# A nanobody against a DUF4248 domain-containing protein

The nanobody covers a surface of helices and adjoining loops on a DUF4248 domain-containing protein from Parabacteroides. Aromatic and aliphatic side chains lie there beside an arginine and a stretch of exposed backbone near the C-terminus. All structures here are modeled, so every effect on binding is a prediction rather than a measurement.

Target sequence: MTYNNENGTIRPRTFSNLELGCLYCPHLTPAMASRRLKEWIIYNPTLVEMLKESGWNPRNRIYTPHQVACIFKILGEP

Starting nanobody sequence: QVQLVESGGGLVQPRGSLRLSCAASGFTDSIRLTSWYRQAPGKEREMVSTINAGGDFTNYSDSVKGRFTISRDNAKNTVYLHMNSLKPEDTAVYYCNAMTAYGDPWGQGTQVTVSS

Folding the sequences together gives this model.
């Protein structure tokens, strides 16, 4: 097999903060995973700016497919 | 657990260059972001630069843009800070920090001194 399997990666779609956090941090409880993901986002000013340009604010609990793509670009895919 | 060890600090003349290294060991696959911070005497610690695990995202504070370059060598689990055009105000202890799934460890710090 010489191909990277892009079909085996998680594609941007709507995710809750809990759901996406659990994908990044599968060993943590859902609450801790959600908090961890939010911390990584907040501590990255470039990611915060990209998300805010799409209408996101820190209180949102759901990410649009575009916002998920921004997260994947900065943090890498889960 | 992840452990970080900085190296490469020293005394340098203005407009000189240095390369700092941050070697990671332990569960390094858990690292999502690696950052350099610095703290000058009497000042708060400030972010200098950040790189993601893949190396395809980098960010810099305004004070170092165009002069510093962050990079990584995946084979060595090491993140570098290439510092050019150094100024006396770059004098500080430089710290490496990793954001991981399980904690955010810091290295011990390495002193950079730019003489006037």
């Amino acid at each position: 097999m010489t191909y990277n399997n892009e079909n085996g990666t998680i594609r941007p779609r709507t995710f809750s903060n809990l759901e996406l956090g659990c994908l990044y941090c599968p060993h943590l409880t859902p609450a801790m995973a959600s908090r961890r993901l939010k911390e990584w986002i907040i501590y990255n000013p470039t990611l915060v700016e990209m998300l805010k340009e799409s209408g996101w604010n820190p209180r949102n609990r759901i990410y649009t497919p575009h916002q998920v793509a921004c997260i994947f670009k900065i943090l890498g895919e889960p | 657990q992840v452990q970080l060890v900085e190296s490469g600090g020293g005394l340098v003349q203005p407009r000189g260059s240095l390369r700092l290294s941050c070697a990671a060991s332990g569960f390094t696959d858990s690292i999502r972001l690696t950052s350099w911070y610095r703290q000058a005497p009497g000042k708060e610690r400030e972010m200098v630069s950040t790189i993601n695990a893949g190396g395809d995202f980098t960010n810099y504070s305004d004070s170092v843009k165009g002069r510093f370059t962050i990079s990584r060598d995946n084979a060595k689990n090491t993140v570098y800070l290439h510092m050019n055009s150094l100024k006396p105000e770059d004098t500080a202890v430089y710290y490496c920090n990793a954001m991981t799934a399980y904690g955010d460890p810091w290295g011990q710090g390495t002193q950079v001194t730019v003489s006037s």

Residues are numbered sequentially along each chain, not by an antibody scheme. Each step makes one or two swaps in the template, the best nanobody so far, and is compared with it.

## CDR2 and CDR3 around the target's Thr46 and Arg36

The first step puts histidine in place of Asn59 and glutamine in place of Thr100, and the variant is predicted to bind less strongly than the template. Asn59, in CDR2, hydrogen-bonds to the target's Thr46, while the backbone of Thr100, in CDR3, bonds to the target's Arg36. The variant cannot be placed reliably, and the two effects cannot be separated.

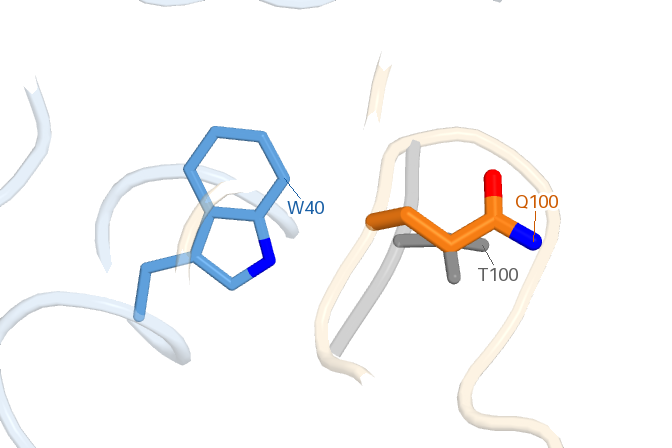
Glutamine in place of Thr100 near Trp40, with the old side chain gray, the new one orange and target residues blue. Dashes in these pictures mark polar contacts in a single prediction; the text counts only contacts that most of the models share.

Phenylalanine in place of Asp56, together with arginine in place of Asp104, is likely a major setback. Asp56 only grazes the target's Lys73, but Asp104 forms a salt bridge with its Arg36. Setting two positive charges side by side is a plausible cause, although the swaps come together and the variant's pose is uncertain.

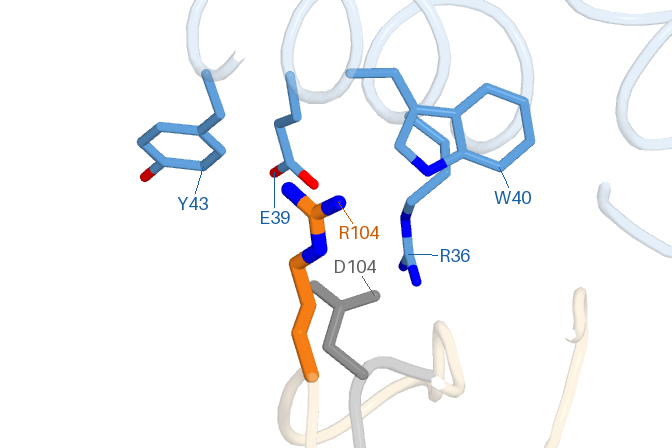
Arginine in place of Asp104, with the target's Arg36, Glu39, Trp40 and Tyr43.

## CDR1 and CDR3 around the target's Tyr24 and Trp40

Leucine in place of Arg32 sharply decreases the predicted affinity. This CDR1 arginine lies against the target's Tyr24 and Trp40 and hydrogen-bonds to the backbone of its Leu75 and Glu77. No dependable pose emerges for the variant, but leucine is shorter and has no side-chain donor, which probably explains the loss.

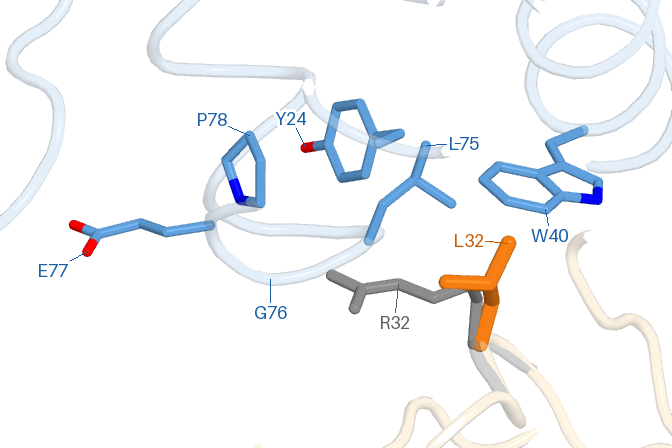
Leucine in place of Arg32, overlaid on the template's pose, with the target's Tyr24, Trp40, Leu75 and Glu77.

Next comes lysine in place of Arg32, which hurts modeled binding badly and leaves the pose unresolved. Positive charge alone therefore seems insufficient. Arginine's flat guanidinium group can rest against aromatic rings while donating hydrogen bonds in several directions, a combination that lysine's amine reproduces poorly.

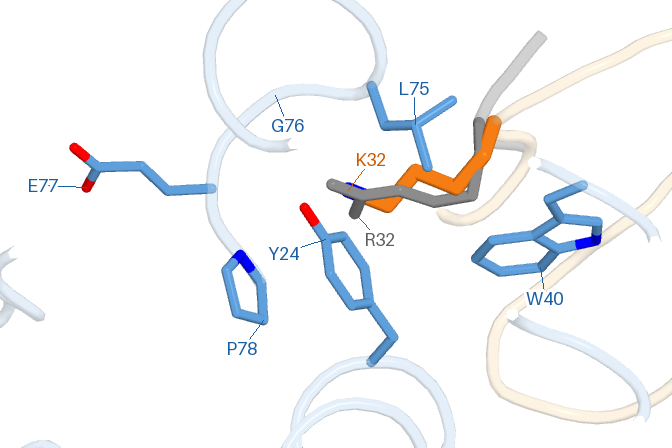
Lysine in place of Arg32, with the target's Tyr24, Trp40, Leu75 and Glu77.

Our model suggests that phenylalanine in place of Leu33 hinders recognition of the target. In the template, this CDR1 leucine contacts the target's Leu75. The rigid ring may be too bulky for the space, though the variant's placement is too doubtful to show a clash.

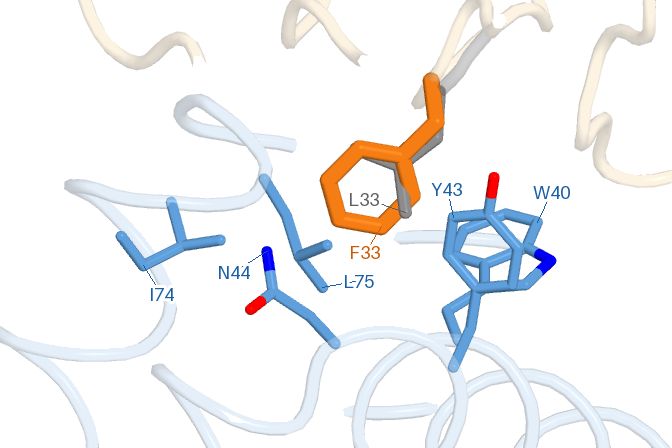
Phenylalanine in place of Leu33, with the target's Trp40, Tyr43, Ile74 and Leu75.

Introducing methionine in place of Ala101 brings a steep decline in predicted binding. The alanine sits in CDR3 against the target's Cys25, where there may be room for little more than a methyl group. The variant gives no trustworthy pose to confirm this, and the starting design remains the template.

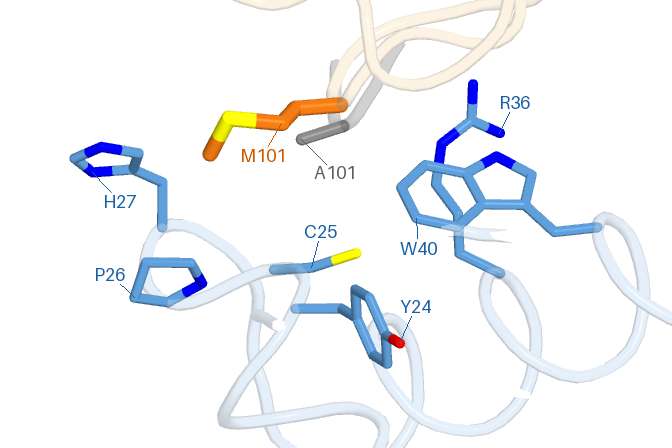
Methionine in place of Ala101, with the target's Tyr24, Cys25, His27 and Trp40.

## CDR2 beside the target's Ile74

With alanine in place of Asn52, the variant is predicted to bind far more strongly than the template. The asparagine hydrogen-bonds to the backbone of the target's Ile74, whereas alanine packs against that residue. The binder's Gly54 now makes a backbone-to-backbone hydrogen bond with Ile74, and its Phe57 gains contact with the target's Lys73. Elsewhere in the binder, Leu33 shifts from the target's Leu75 to Tyr43, and Gly103 loses a backbone bond to the target's Arg36.

The smaller, nonpolar side chain apparently lets CDR2 settle closer, so that the main chain takes over the hydrogen bonding. This variant becomes the template.

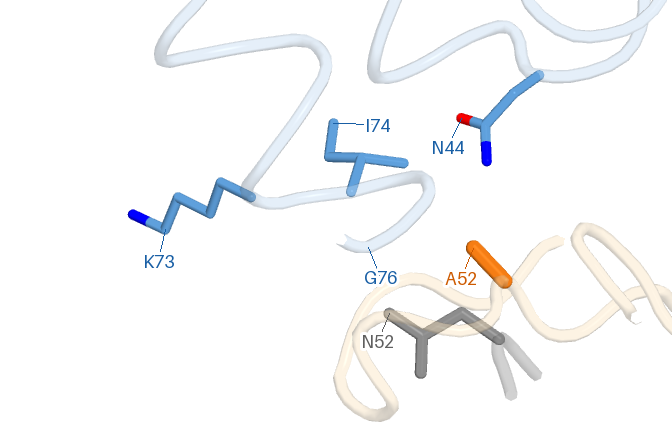
Alanine in place of Asn52, with the target's Asn44, Lys73, Ile74 and Gly76.

Asparagine in place of Gly54, paired with glycine in place of Asp104, is likely a severe setback. One swap adds a side chain where the binder's backbone meets the target's Ile74, and the other removes the salt bridge to its Arg36. Either could be responsible, and the model finds no convincing arrangement for the variant.

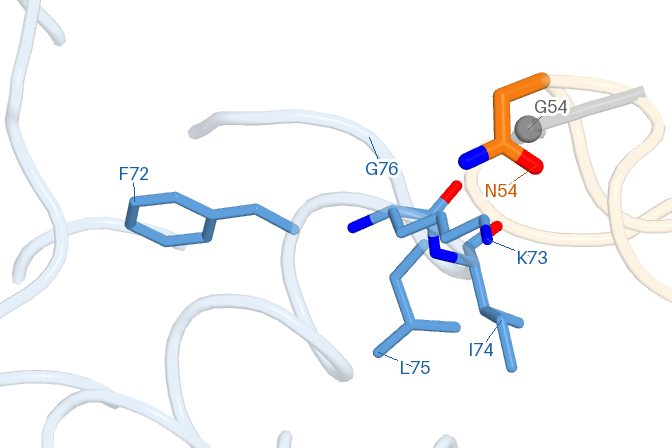
Asparagine in place of Gly54, overlaid on the template's pose, with the target's Lys73, Ile74, Leu75 and Gly76.

Lysine in place of Gly54 and alanine in place of Gly103 together greatly decrease the computed affinity. The backbone bond to the target's Ile74 disappears, and the lysine merely brushes its Gly76 and Glu77. The binder also loses Ala52's packing on Ile74, Asn59's packing on Pro45 and Arg32's hydrogen bond to Leu75.

In return, Ala103 makes a backbone bond to the target's Arg36, which the glycine hardly reaches, and Leu33 regains the target's Leu75. The losses cluster in CDR2, suggesting that lysine displaces this loop, although neither swap is tested alone.

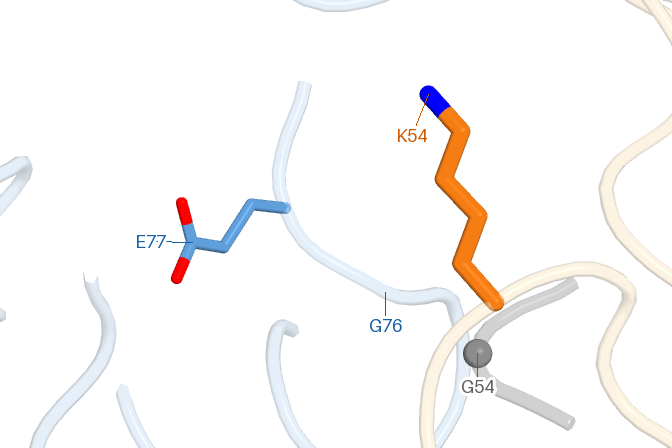
Lysine in place of Gly54, with the template overlaid on the new pose, beside the target's Gly76 and Glu77.

## The target's aromatic patch and its flanking loops

The next step puts tryptophan in place of Arg32 and glutamine in place of Leu33, which hurts predicted binding severely. In this template, Arg32 retains its backbone bonds and packs on the target's Tyr24, Trp40 and Leu75, while Leu33 rests on Trp40 and Tyr43. The variant's pose is unreliable, but tryptophan is unlikely to reproduce arginine's bonds, and glutamine brings a polar amide to a hydrophobic contact.

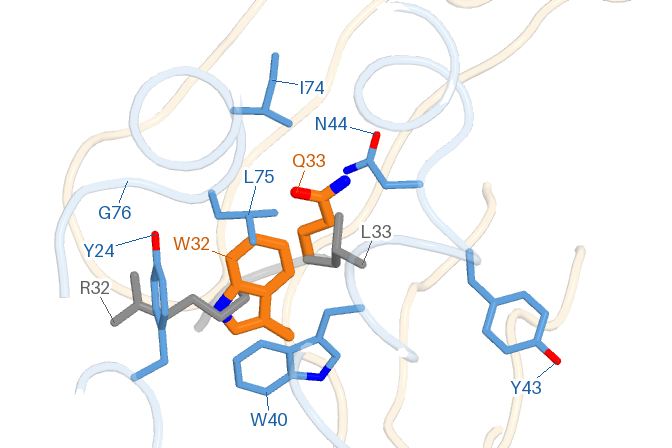
Tryptophan in place of Arg32 and glutamine in place of Leu33, with the target's Tyr24, Trp40, Tyr43 and Leu75.

Our model suggests that leucine in place of Arg32, combined with threonine in place of Leu33, strongly hinders recognition. The same contacts are at stake, and no credible pose appears. Leucine at position 32 is already costly alone in the starting design, so this step says little about threonine.

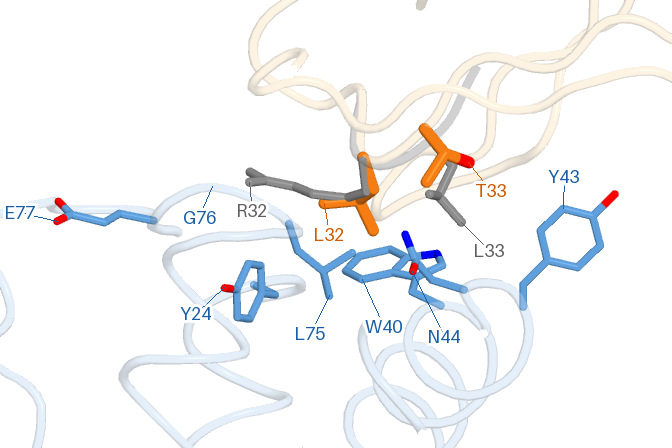
Leucine in place of Arg32 and threonine in place of Leu33, overlaid on the template's pose, with the target's Tyr24, Trp40 and Tyr43.

Introducing tyrosine in place of Gly54 and asparagine in place of Ala101 produces a large decline in modeled binding. In the template, these residues make backbone hydrogen bonds to the target's Ile74 and His27, respectively. Larger side chains may obstruct such close approaches, but the variant's position is uncertain and neither swap can be singled out.

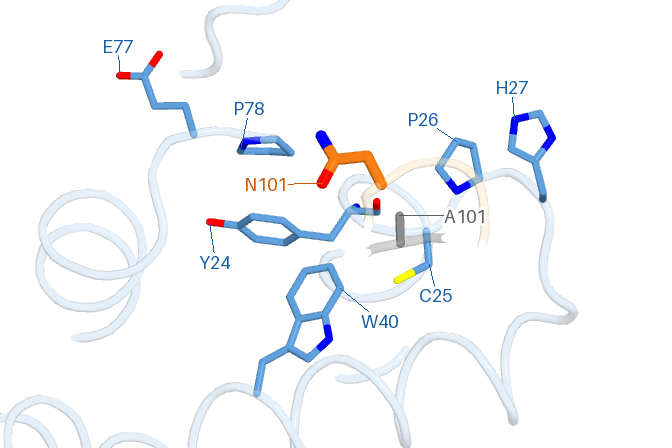
Asparagine in place of Ala101, with the target's Tyr24, Cys25, Pro26 and His27.

With methionine in place of Leu33 and glycine in place of Tyr102, the variant is expected to bind about as strongly as the template. The flexible methionine keeps leucine's contacts with the target's Trp40 and Tyr43 and also reaches Asn44. The target's His27 loses both the tyrosine's packing and Ala101's backbone bond, while the binder's Ser35 and Gly103 gain hydrogen bonds to Tyr43 and Arg36, respectively. Gains and losses may cancel, and neither swap is kept.

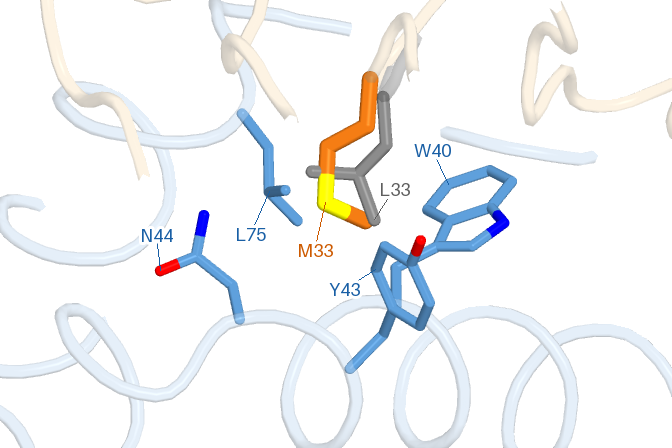
Methionine in place of Leu33, with the target's Trp40, Tyr43, Asn44 and Leu75.

## The surface from the target's Tyr43 to Ile74

Serine in place of Phe57 is likely a wash. The CDR2 phenylalanine lies against the target's Lys73 and Ile74, whereas serine touches Thr46 and Ile74 and hydrogen-bonds to Asn44. The binder's framework residue Tyr37 loses its bond to the target's Tyr43. A polar contact seems able to compensate for the ring here, and the template stays as it is.

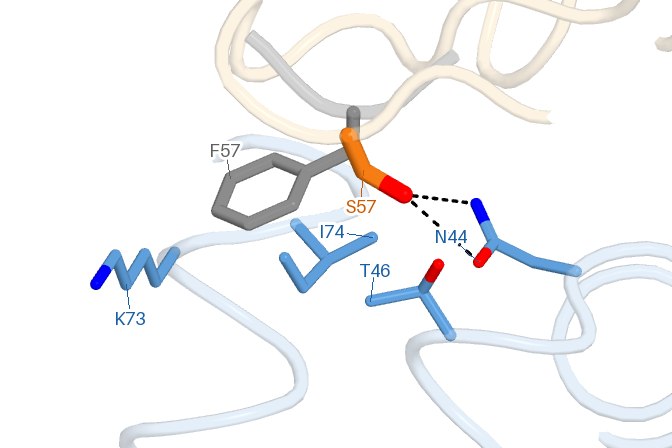
Serine in place of Phe57, with the target's Asn44, Thr46, Lys73 and Ile74.

Asparagine in place of Gly54, now with histidine in place of Tyr102, markedly decreases the predicted affinity. In the template, the glycine bonds to the backbone of the target's Ile74 and the tyrosine contacts its His27. The variant cannot be positioned with confidence. Suspicion falls on position 54, since every variant altered there fares poorly while an earlier one tolerates the loss of Tyr102.

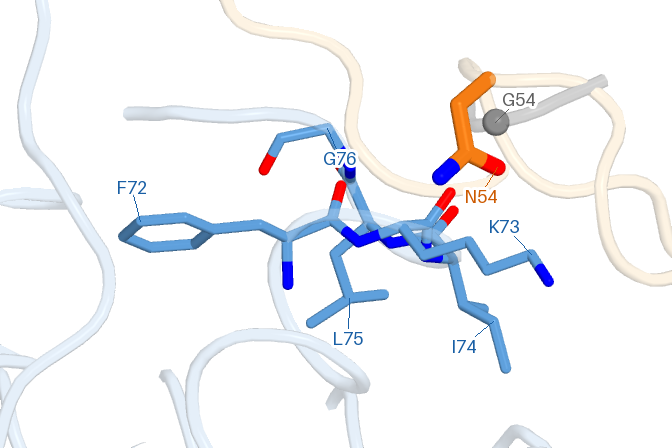
Asparagine in place of Gly54, overlaid on the template's pose, with the target's Phe72, Lys73, Ile74 and Leu75.

Another step puts asparagine in place of Ser35 and glutamate in place of Asn59, and the pair helps predicted binding. In CDR1, the serine scarcely meets the target's Tyr43, while the larger asparagine packs against it. Glutamate keeps Asn59's contact with the target's Pro45 and adds hydrogen bonds to both the backbone and side chain of Thr46. Its longer reach and carboxylate probably suit those donors, though the credit cannot be divided between the swaps. Both are carried forward.

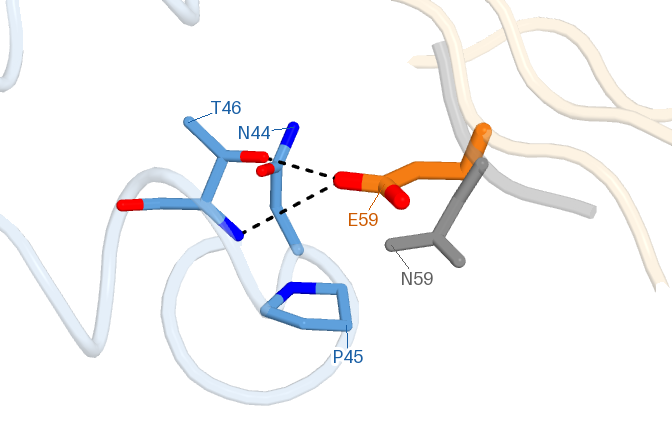
Glutamate in place of Asn59, with the target's Asn44, Pro45 and Thr46.

## What the target wants from a binder

The best design has asparagine in place of Ser35, alanine in place of Asn52 and glutamate in place of Asn59. Its interface is modeled with confidence, and it is predicted to bind far more strongly than the starting nanobody.

Final nanobody sequence: QVQLVESGGGLVQPRGSLRLSCAASGFTDSIRLTNWYRQAPGKEREMVSTIAAGGDFTEYSDSVKGRFTISRDNAKNTVYLHMNSLKPEDTAVYYCNAMTAYGDPWGQGTQVTVSS

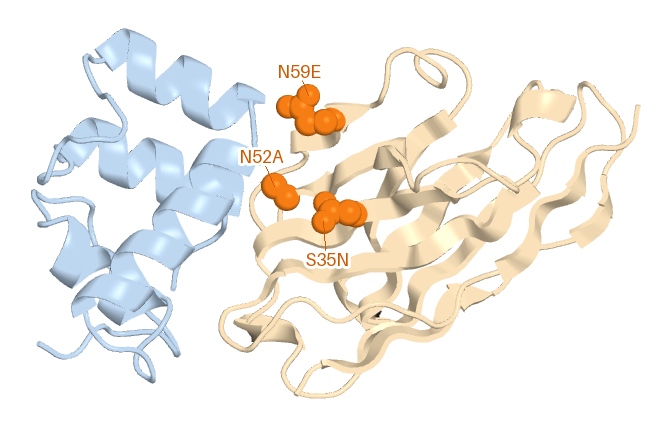
The whole final complex, with the target pale blue, the binder pale orange and side chains that differ from the start as orange spheres.

The predictions favor arginine at binder position 32, packed on the target's Tyr24 and Trp40 and bonded to the backbone of Leu75 and Glu77. The binder's Leu33 and Met99 supply nonpolar cover for the target's aromatic patch, with Asn35 and Tyr37 also meeting its Tyr43. Small residues, Ala52 and Gly54, appear to let CDR2 approach the target's Ile74. The binder's Glu59 supplies acceptors for the target's Thr46, and its Asp104 complements the charge of Arg36.

Position 57 accepts phenylalanine or serine, and Tyr102 looks dispensable, at least alongside Met33. The predictions argue against replacing Arg32, even with lysine, and against a phenylalanine ring at 33 or bulk at 101. On the evidence of paired swaps only, they also disfavor any side chain at 54 and loss of the negative charge at 104.